Student: The target is shikimate dehydrogenase from Enterobacteriaceae, possibly just one domain of it: MVSGFTQVVAVIGHPITQVKSPENFNRYFAGQGQDSVMIPVDIVPEAVADYLNALRGWQNMSGVLVTVPHKQRVASLVDELTPRARHLNAVNVVRKLPDGRLQGDMLDGVGFLLAAKMRGFQACGKKSAAVRLRRA

The starting antibody Fv, with each chain numbered sequentially, is: VH: EVQLVESGGGLVQPGGSLRLSCAASGFDFEAYGMHWVRQAPGKGLEWVASILVFFGTTYYADSVKGRFTISADTSKNTAYLQMNSLRAEDTAVYYCARDIDGDDGWFYLAYWGQGTLVTVSS VL: DIQMTQSPSSLSASVGDRVTITCRASQSIYNNLAWYQQKPGKAPKLLIYSADILQSGVPSRFSGSRSGTDFTLTISSLQPEDFATYYCQQTFSNLPTFGEGTKVEIK

How does it sit?

Tutor: All structures and binding effects here are a model's predictions, presumably reasonable guesses rather than measurements. Heavy F54 and F55 lie against a largely hydrophobic target patch around Y28 and V110. Heavy D101 and D104 form salt bridges with target K71, while heavy W106 and F107 rest against target K20. The light chain touches target Q18 and V68.

Student: What happens with heavy F54L and light Y30W/T91W?

Tutor: Heavy F54 contacts target Y28, V110 and L114; light Y30 and T91 graze target T17 and K20, respectively. The predicted effect is negative, and no reliable pose emerges. Leucine may cover the patch less well, or the tryptophans may crowd the edge.

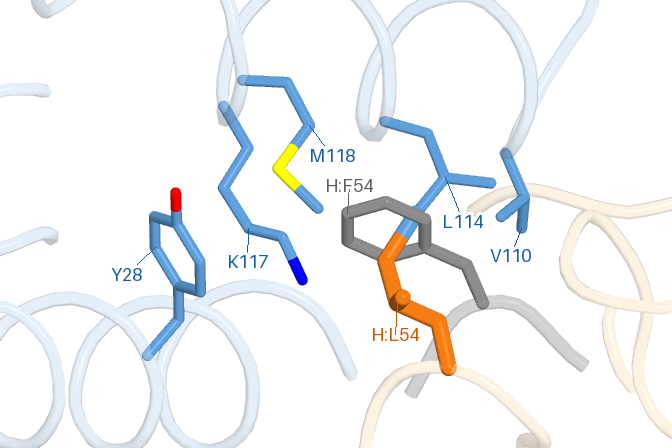
Heavy F54L near target Y28, V110 and L114, with the old side chain gray, the new one orange and target residues blue. These views use one predicted model apiece and draw its polar contacts as dashes; the text counts only contacts that most of the models share.

Student: And heavy L52P with light Y30L?

Tutor: Heavy L52 just reaches target N24, as light Y30 does target T17. This pair has a negative predicted effect, with its placement uncertain. Such faint contacts explain little, though proline could distort CDR-H2.

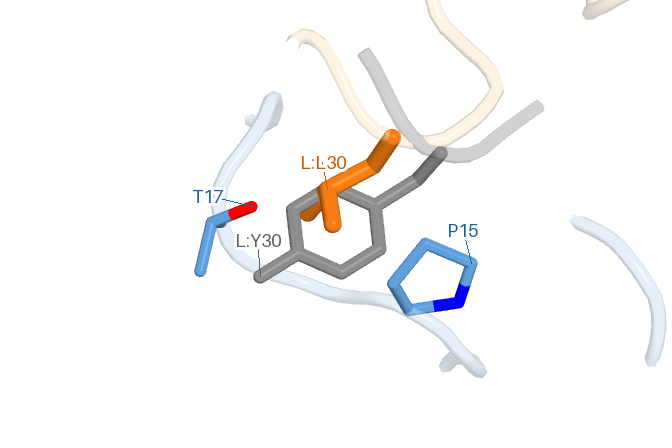
Light Y30L near target P15 and T17.

Student: What about heavy L52T/D104Y?

Tutor: L52 skims target N24, while D104 hydrogen-bonds to target T67 and pairs with K71. The predicted effect is strongly negative. There is no dependable pose, but tyrosine plausibly suits this polar site poorly, being bulky and uncharged.

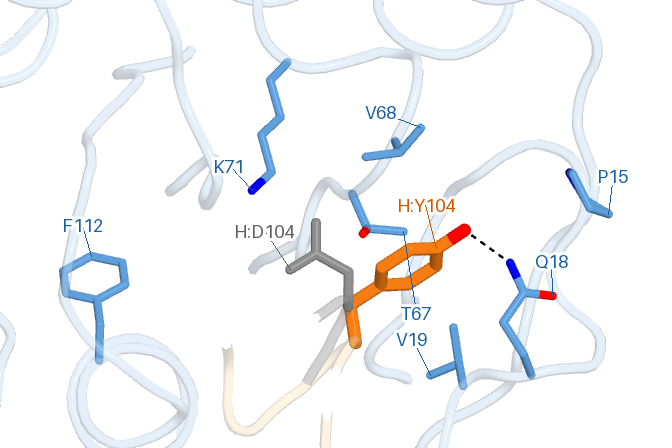
Heavy D104Y near target T67, V68 and K71.

Student: How does heavy Y32E/D104Q fare?

Tutor: Y32 lies against target D108 and hydrogen-bonds to it; D104 holds target T67 and K71. A large negative effect is predicted, without a settled pose. Glutamine cannot form the salt bridge, and glutamate may repel target D108.

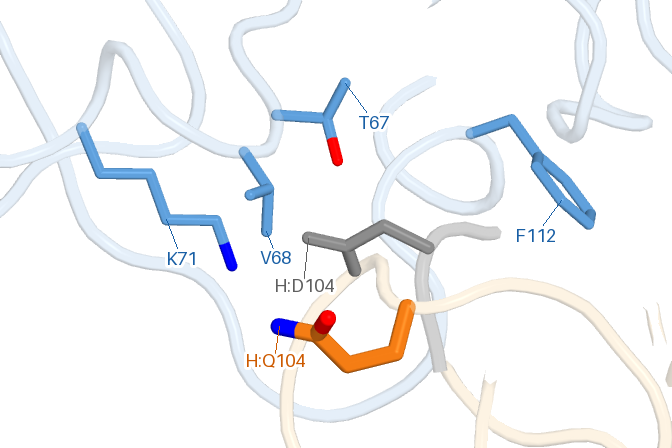
Heavy D104Q near target T67 and K71.

Student: And heavy Y32D with light S93P?

Tutor: Heavy Y32 has that bond to target D108, and light S93 brushes target K20. Here the predicted effect is negative, and the model cannot place the antibody reliably. Again an acid may be facing an acid, although proline could also disturb CDR-L3.

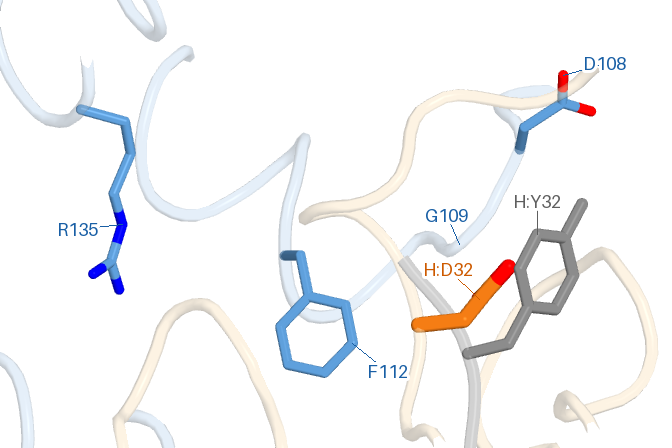
Heavy Y32D near target D108 and G109.

Student: What does heavy D28R/A31G do?

Tutor: D28 has no lasting contact. A31 sits against target G109 and shares a backbone hydrogen bond with V110. The predicted effect is positive, making this the current lead.

Heavy R28 forms a salt bridge with target D108 and touches V110, while G31 only grazes the surface. Heavy D103 gains a salt bridge to target K71, heavy D104 trades its T67 bond for the K20 backbone, and heavy Y32 loses its hydrogen bond. Charge complementarity at D108 is a likely reason, though glycine may contribute.

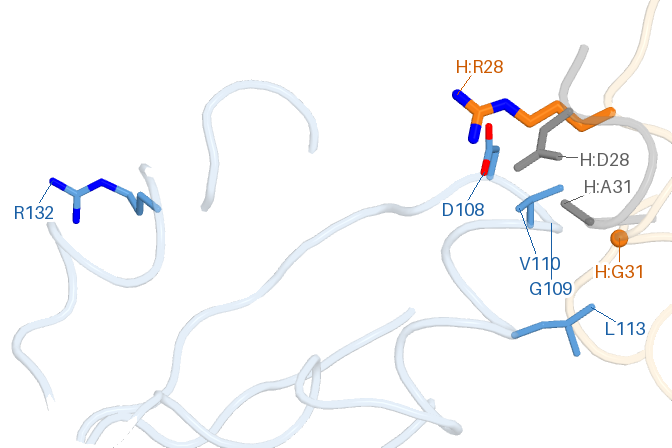
Heavy D28R/A31G near target D108, G109 and V110.

Student: How about heavy E30M/D101Y with light S93A?

Tutor: In the current lead, heavy E30 grazes target V110, heavy D101 has no stable partner, and light S93 skims target K20. Together the edits have a positive predicted effect, and all are carried forward.

The pose shifts. Heavy Y101 lies along target L107, D108 and G109, hydrogen-bonding to the L107 backbone. Heavy M30 brushes target L113, and light A93 makes no regular contact. Heavy D103 leaves target K71 for the backbone of K20 and S21. Replacing an idle charge with a ring that covers surface may help, but no edit is isolated.

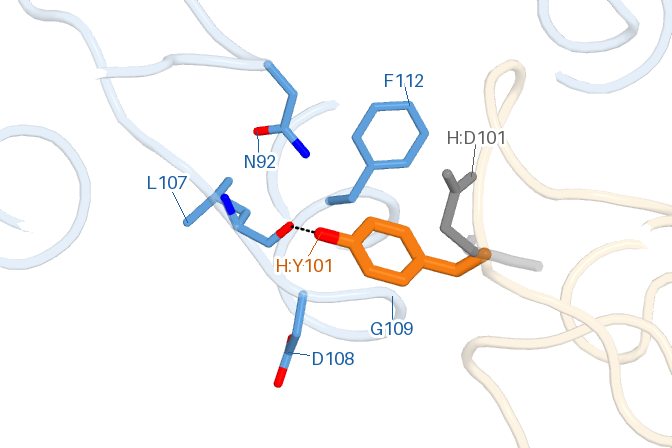
Heavy D101Y near target L107, D108 and G109.

Student: What comes of heavy T57S/Y101D?

Tutor: T57 hydrogen-bonds to target N24 and R27, and Y101 covers target L107 through G109. The predicted effect is negative, and large. Serine keeps both bonds, and D101 pairs with target K71, but heavy D103 loses its backbone bonds. The salt bridge apparently cannot offset the lost contacts.

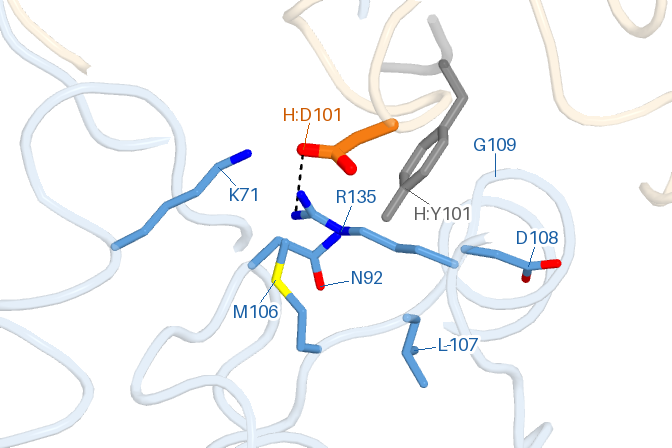
Heavy Y101D near target K71, L107, D108 and G109.

Student: And heavy Y101D/W106F?

Tutor: Y101 covers that same stretch, and W106 leans on target K20. This variant's predicted effect is sharply negative. D101 hardly reaches target K71 and G109, F106 finds no consistent partner, and heavy T57 loses its bond to target R27. Both smaller side chains probably leave surface uncovered.

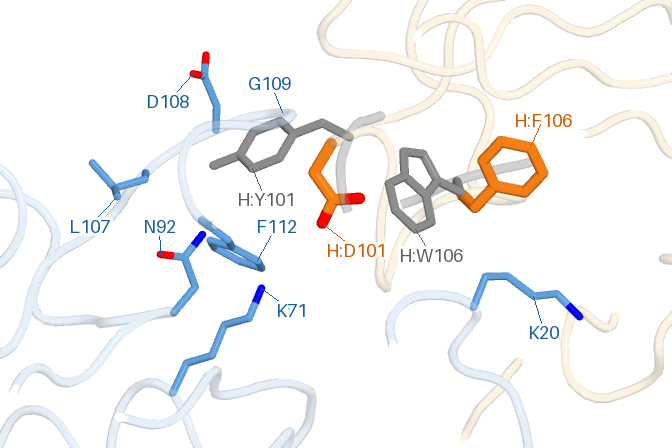
Heavy Y101D/W106F near target K20, K71 and G109.

Student: What about heavy F55N/D103Y with light N94Q?

Tutor: Heavy F55 contacts target N24, F25, Y28 and L113. Heavy D103 hydrogen-bonds to target K20 and S21, and light N94 grazes K20. The predicted effect is heavily negative, with no trustworthy pose. The likely mismatch is twofold: a polar residue on a greasy patch, and a bulky ring in a polar site.

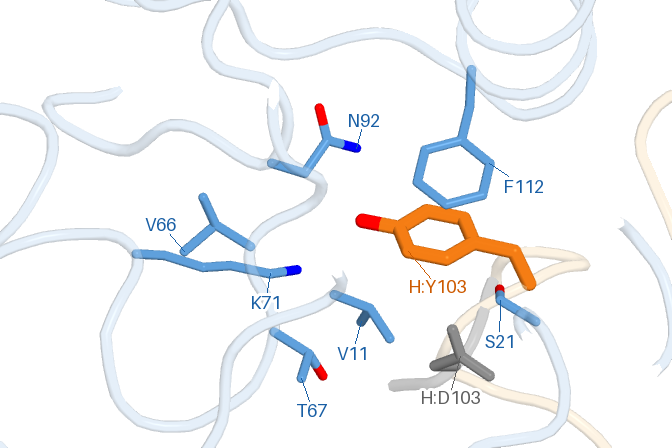
Heavy D103Y, laid onto the earlier design's pose, near target S21, K71 and N92.

Student: How does heavy G31A with light F92Y do?

Tutor: Heavy G31 lightly touches target G109, V110 and L113, while light F92 rests on target Q18. The predicted effect is neutral, so the current lead stays. Heavy A31 fits against G109 and V110, and light Y92 adds a hydrogen bond to target T17, but heavy D104 loses contact with target V68. These changes may cancel, or each may matter little.

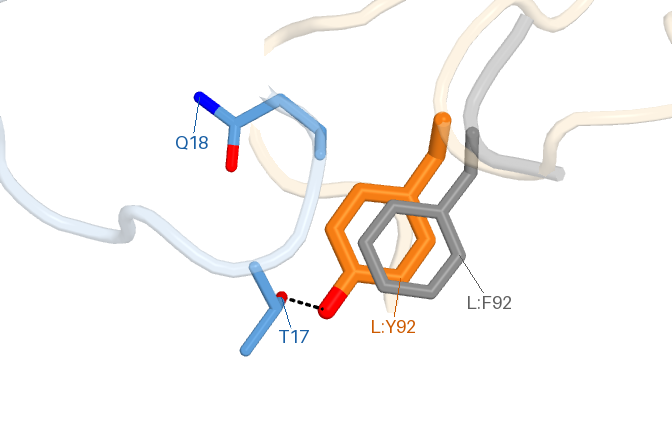
Light F92Y near target T17 and Q18.

Student: And heavy G31A/Y59W with light Y30R?

Tutor: Heavy G31 skims target G109, V110 and L113, heavy Y59 lies against target K20, and light Y30 against target P15. The combination has a large negative predicted effect and no clear placement. Since alanine was tolerated in the previous variant, suspicion falls on tryptophan's bulk or arginine's charge.

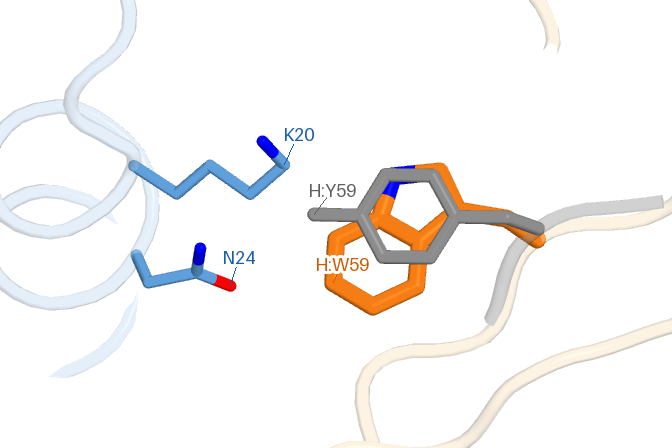
Heavy Y59W, laid onto the earlier design's pose, near target K20 and N24.

Student: What happens with heavy G105T and light Y30T?

Tutor: Heavy G105 has no persistent contact, and light Y30 rests on target P15. The predicted effect comes out positive, and this becomes the current lead.

Light T30 keeps the P15 contact, while heavy T105 only brushes target T67, V68 and K71. The pose shifts: heavy Y101 moves from target L107 through G109 onto M106, and heavy D103 regains target K71 and hydrogen-bonds to N92. The benefit may be indirect, perhaps because threonine restricts the loop more than glycine does, but either edit could be responsible.

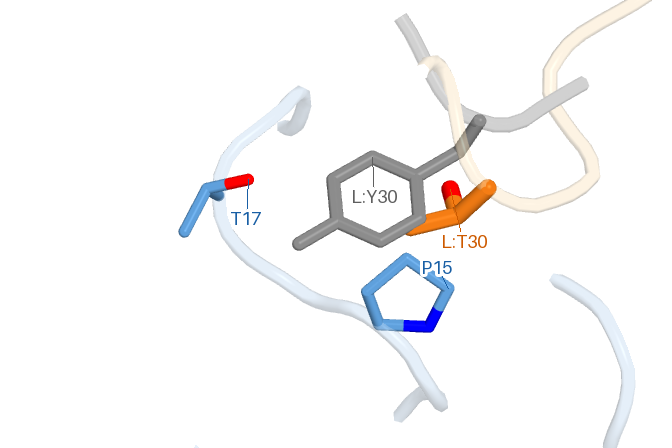
Light Y30T near target P15 and T17.

Student: What about heavy R28T/Y101D?

Tutor: R28 pairs with target D108 and touches V110; Y101 now lies against target K71 and M106. A negative effect is predicted. T28 keeps only V110, and D101 makes a backbone hydrogen bond with target G109. Losing both the salt bridge and the ring's packing probably outweighs that bond.

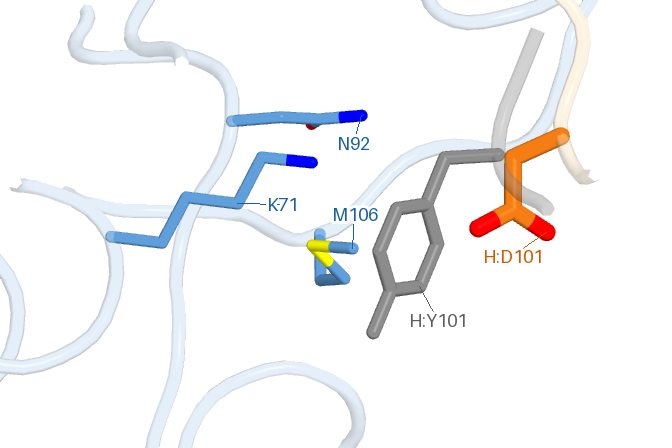
Heavy Y101D near target K71, N92 and M106.

Student: And heavy F55L/Y101F?

Tutor: F55 contacts target N24, F25 and Y28, and Y101 contacts target K71 and M106. For these conservative edits, the predicted effect is strongly negative. L55 loses F25, F101 loses K71, and heavy F54 slides from target Y28 and L113 toward F25 and G109. The patch may need phenylalanine's flat face, or position 101 its hydroxyl.

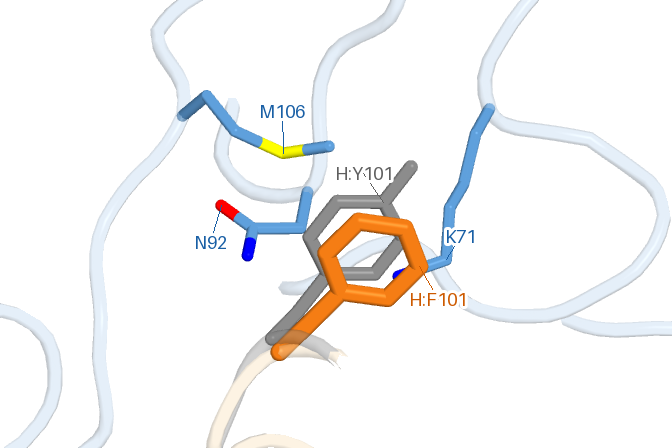
Heavy Y101F near target K71, N92 and M106.

Student: How does heavy R28I/Y59E/D104Q turn out?

Tutor: R28 pairs with target D108, and Y59 leans on target K20. D104 touches target V19 and hydrogen-bonds to S21 and the backbone of K20 and S21. The predicted effect is markedly negative, leaving the pose unresolved. Several anchors change at once, though a short carboxylate probably suits those backbone bonds better than glutamine does.

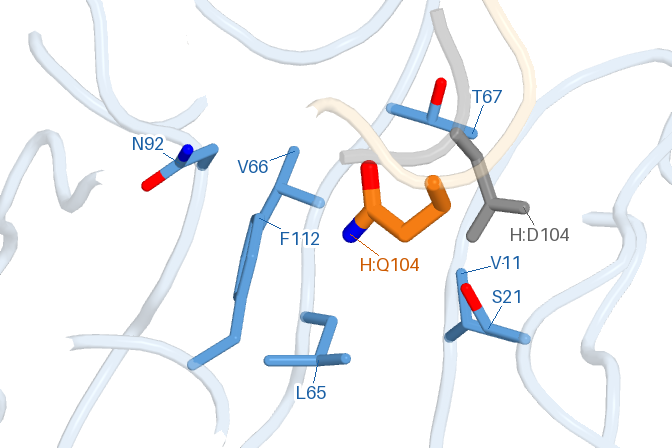
Heavy D104Q near target S21, T67 and N92.

Student: What about heavy F107W with light T30N?

Tutor: Heavy F107 sits against target K20, and light T30 against target P15. The predicted effect is negative by a wide margin. Light N30 retains P15, while heavy W107 only grazes target Q18 and K20. The larger ring may fit poorly, but these modest contact changes do not explain so large a drop.

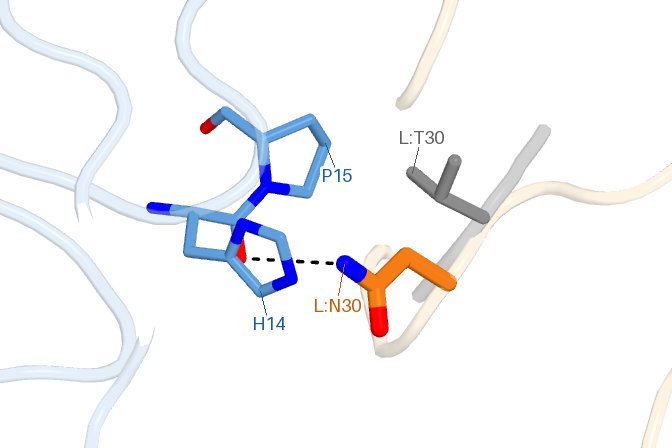
Light T30N near target H14 and P15.

Student: Which design is best overall?

Tutor: The current lead, carrying heavy D28R/E30M/A31G/D101Y/G105T and light Y30T/S93A. Its predicted effect relative to the start is strongly positive, with moderate confidence in the modelled interface.

Its sequence is: VH: EVQLVESGGGLVQPGGSLRLSCAASGFRFMGYGMHWVRQAPGKGLEWVASILVFFGTTYYADSVKGRFTISADTSKNTAYLQMNSLRAEDTAVYYCARDIYGDDTWFYLAYWGQGTLVTVSS VL: DIQMTQSPSSLSASVGDRVTITCRASQSITNNLAWYQQKPGKAPKLLIYSADILQSGVPSRFSGSRSGTDFTLTISSLQPEDFATYYCQQTFANLPTFGEGTKVEIK

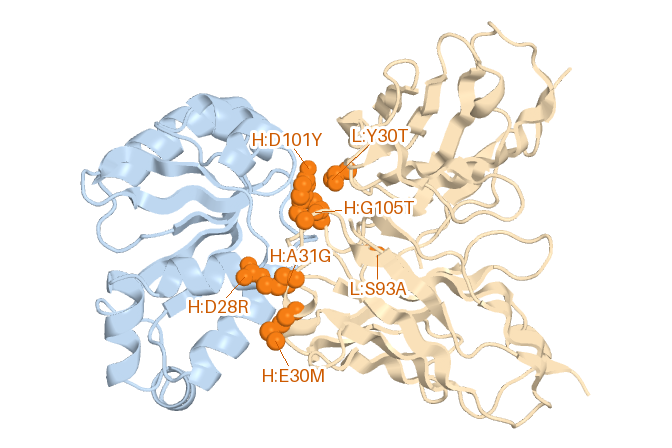
The final complex, with the target pale blue, the binder pale orange and side chains that differ from the start as orange spheres.

Student: So what does this target want from a binder?

Tutor: The predictions favor arginine at heavy 28 facing target D108, and phenylalanines at heavy 54 and 55 over the patch around target F25 and Y28. They favor tyrosine at heavy 101 against target K71 and M106. Aspartates suit heavy 103 and 104, one meeting target K71 and N92, the other the K20 and S21 backbone. Heavy Y59, W106 and F107 surround target K20, and threonines at heavy 105 and light 30 accompany the best pose.

The predictions disfavor acids at heavy 32, replacing either of those aspartates, shrinking the aromatics at heavy 54, 55, 101 or 106, and enlarging those at heavy 59 or 107. Because every variant combines edits, each preference at a single position remains an inference.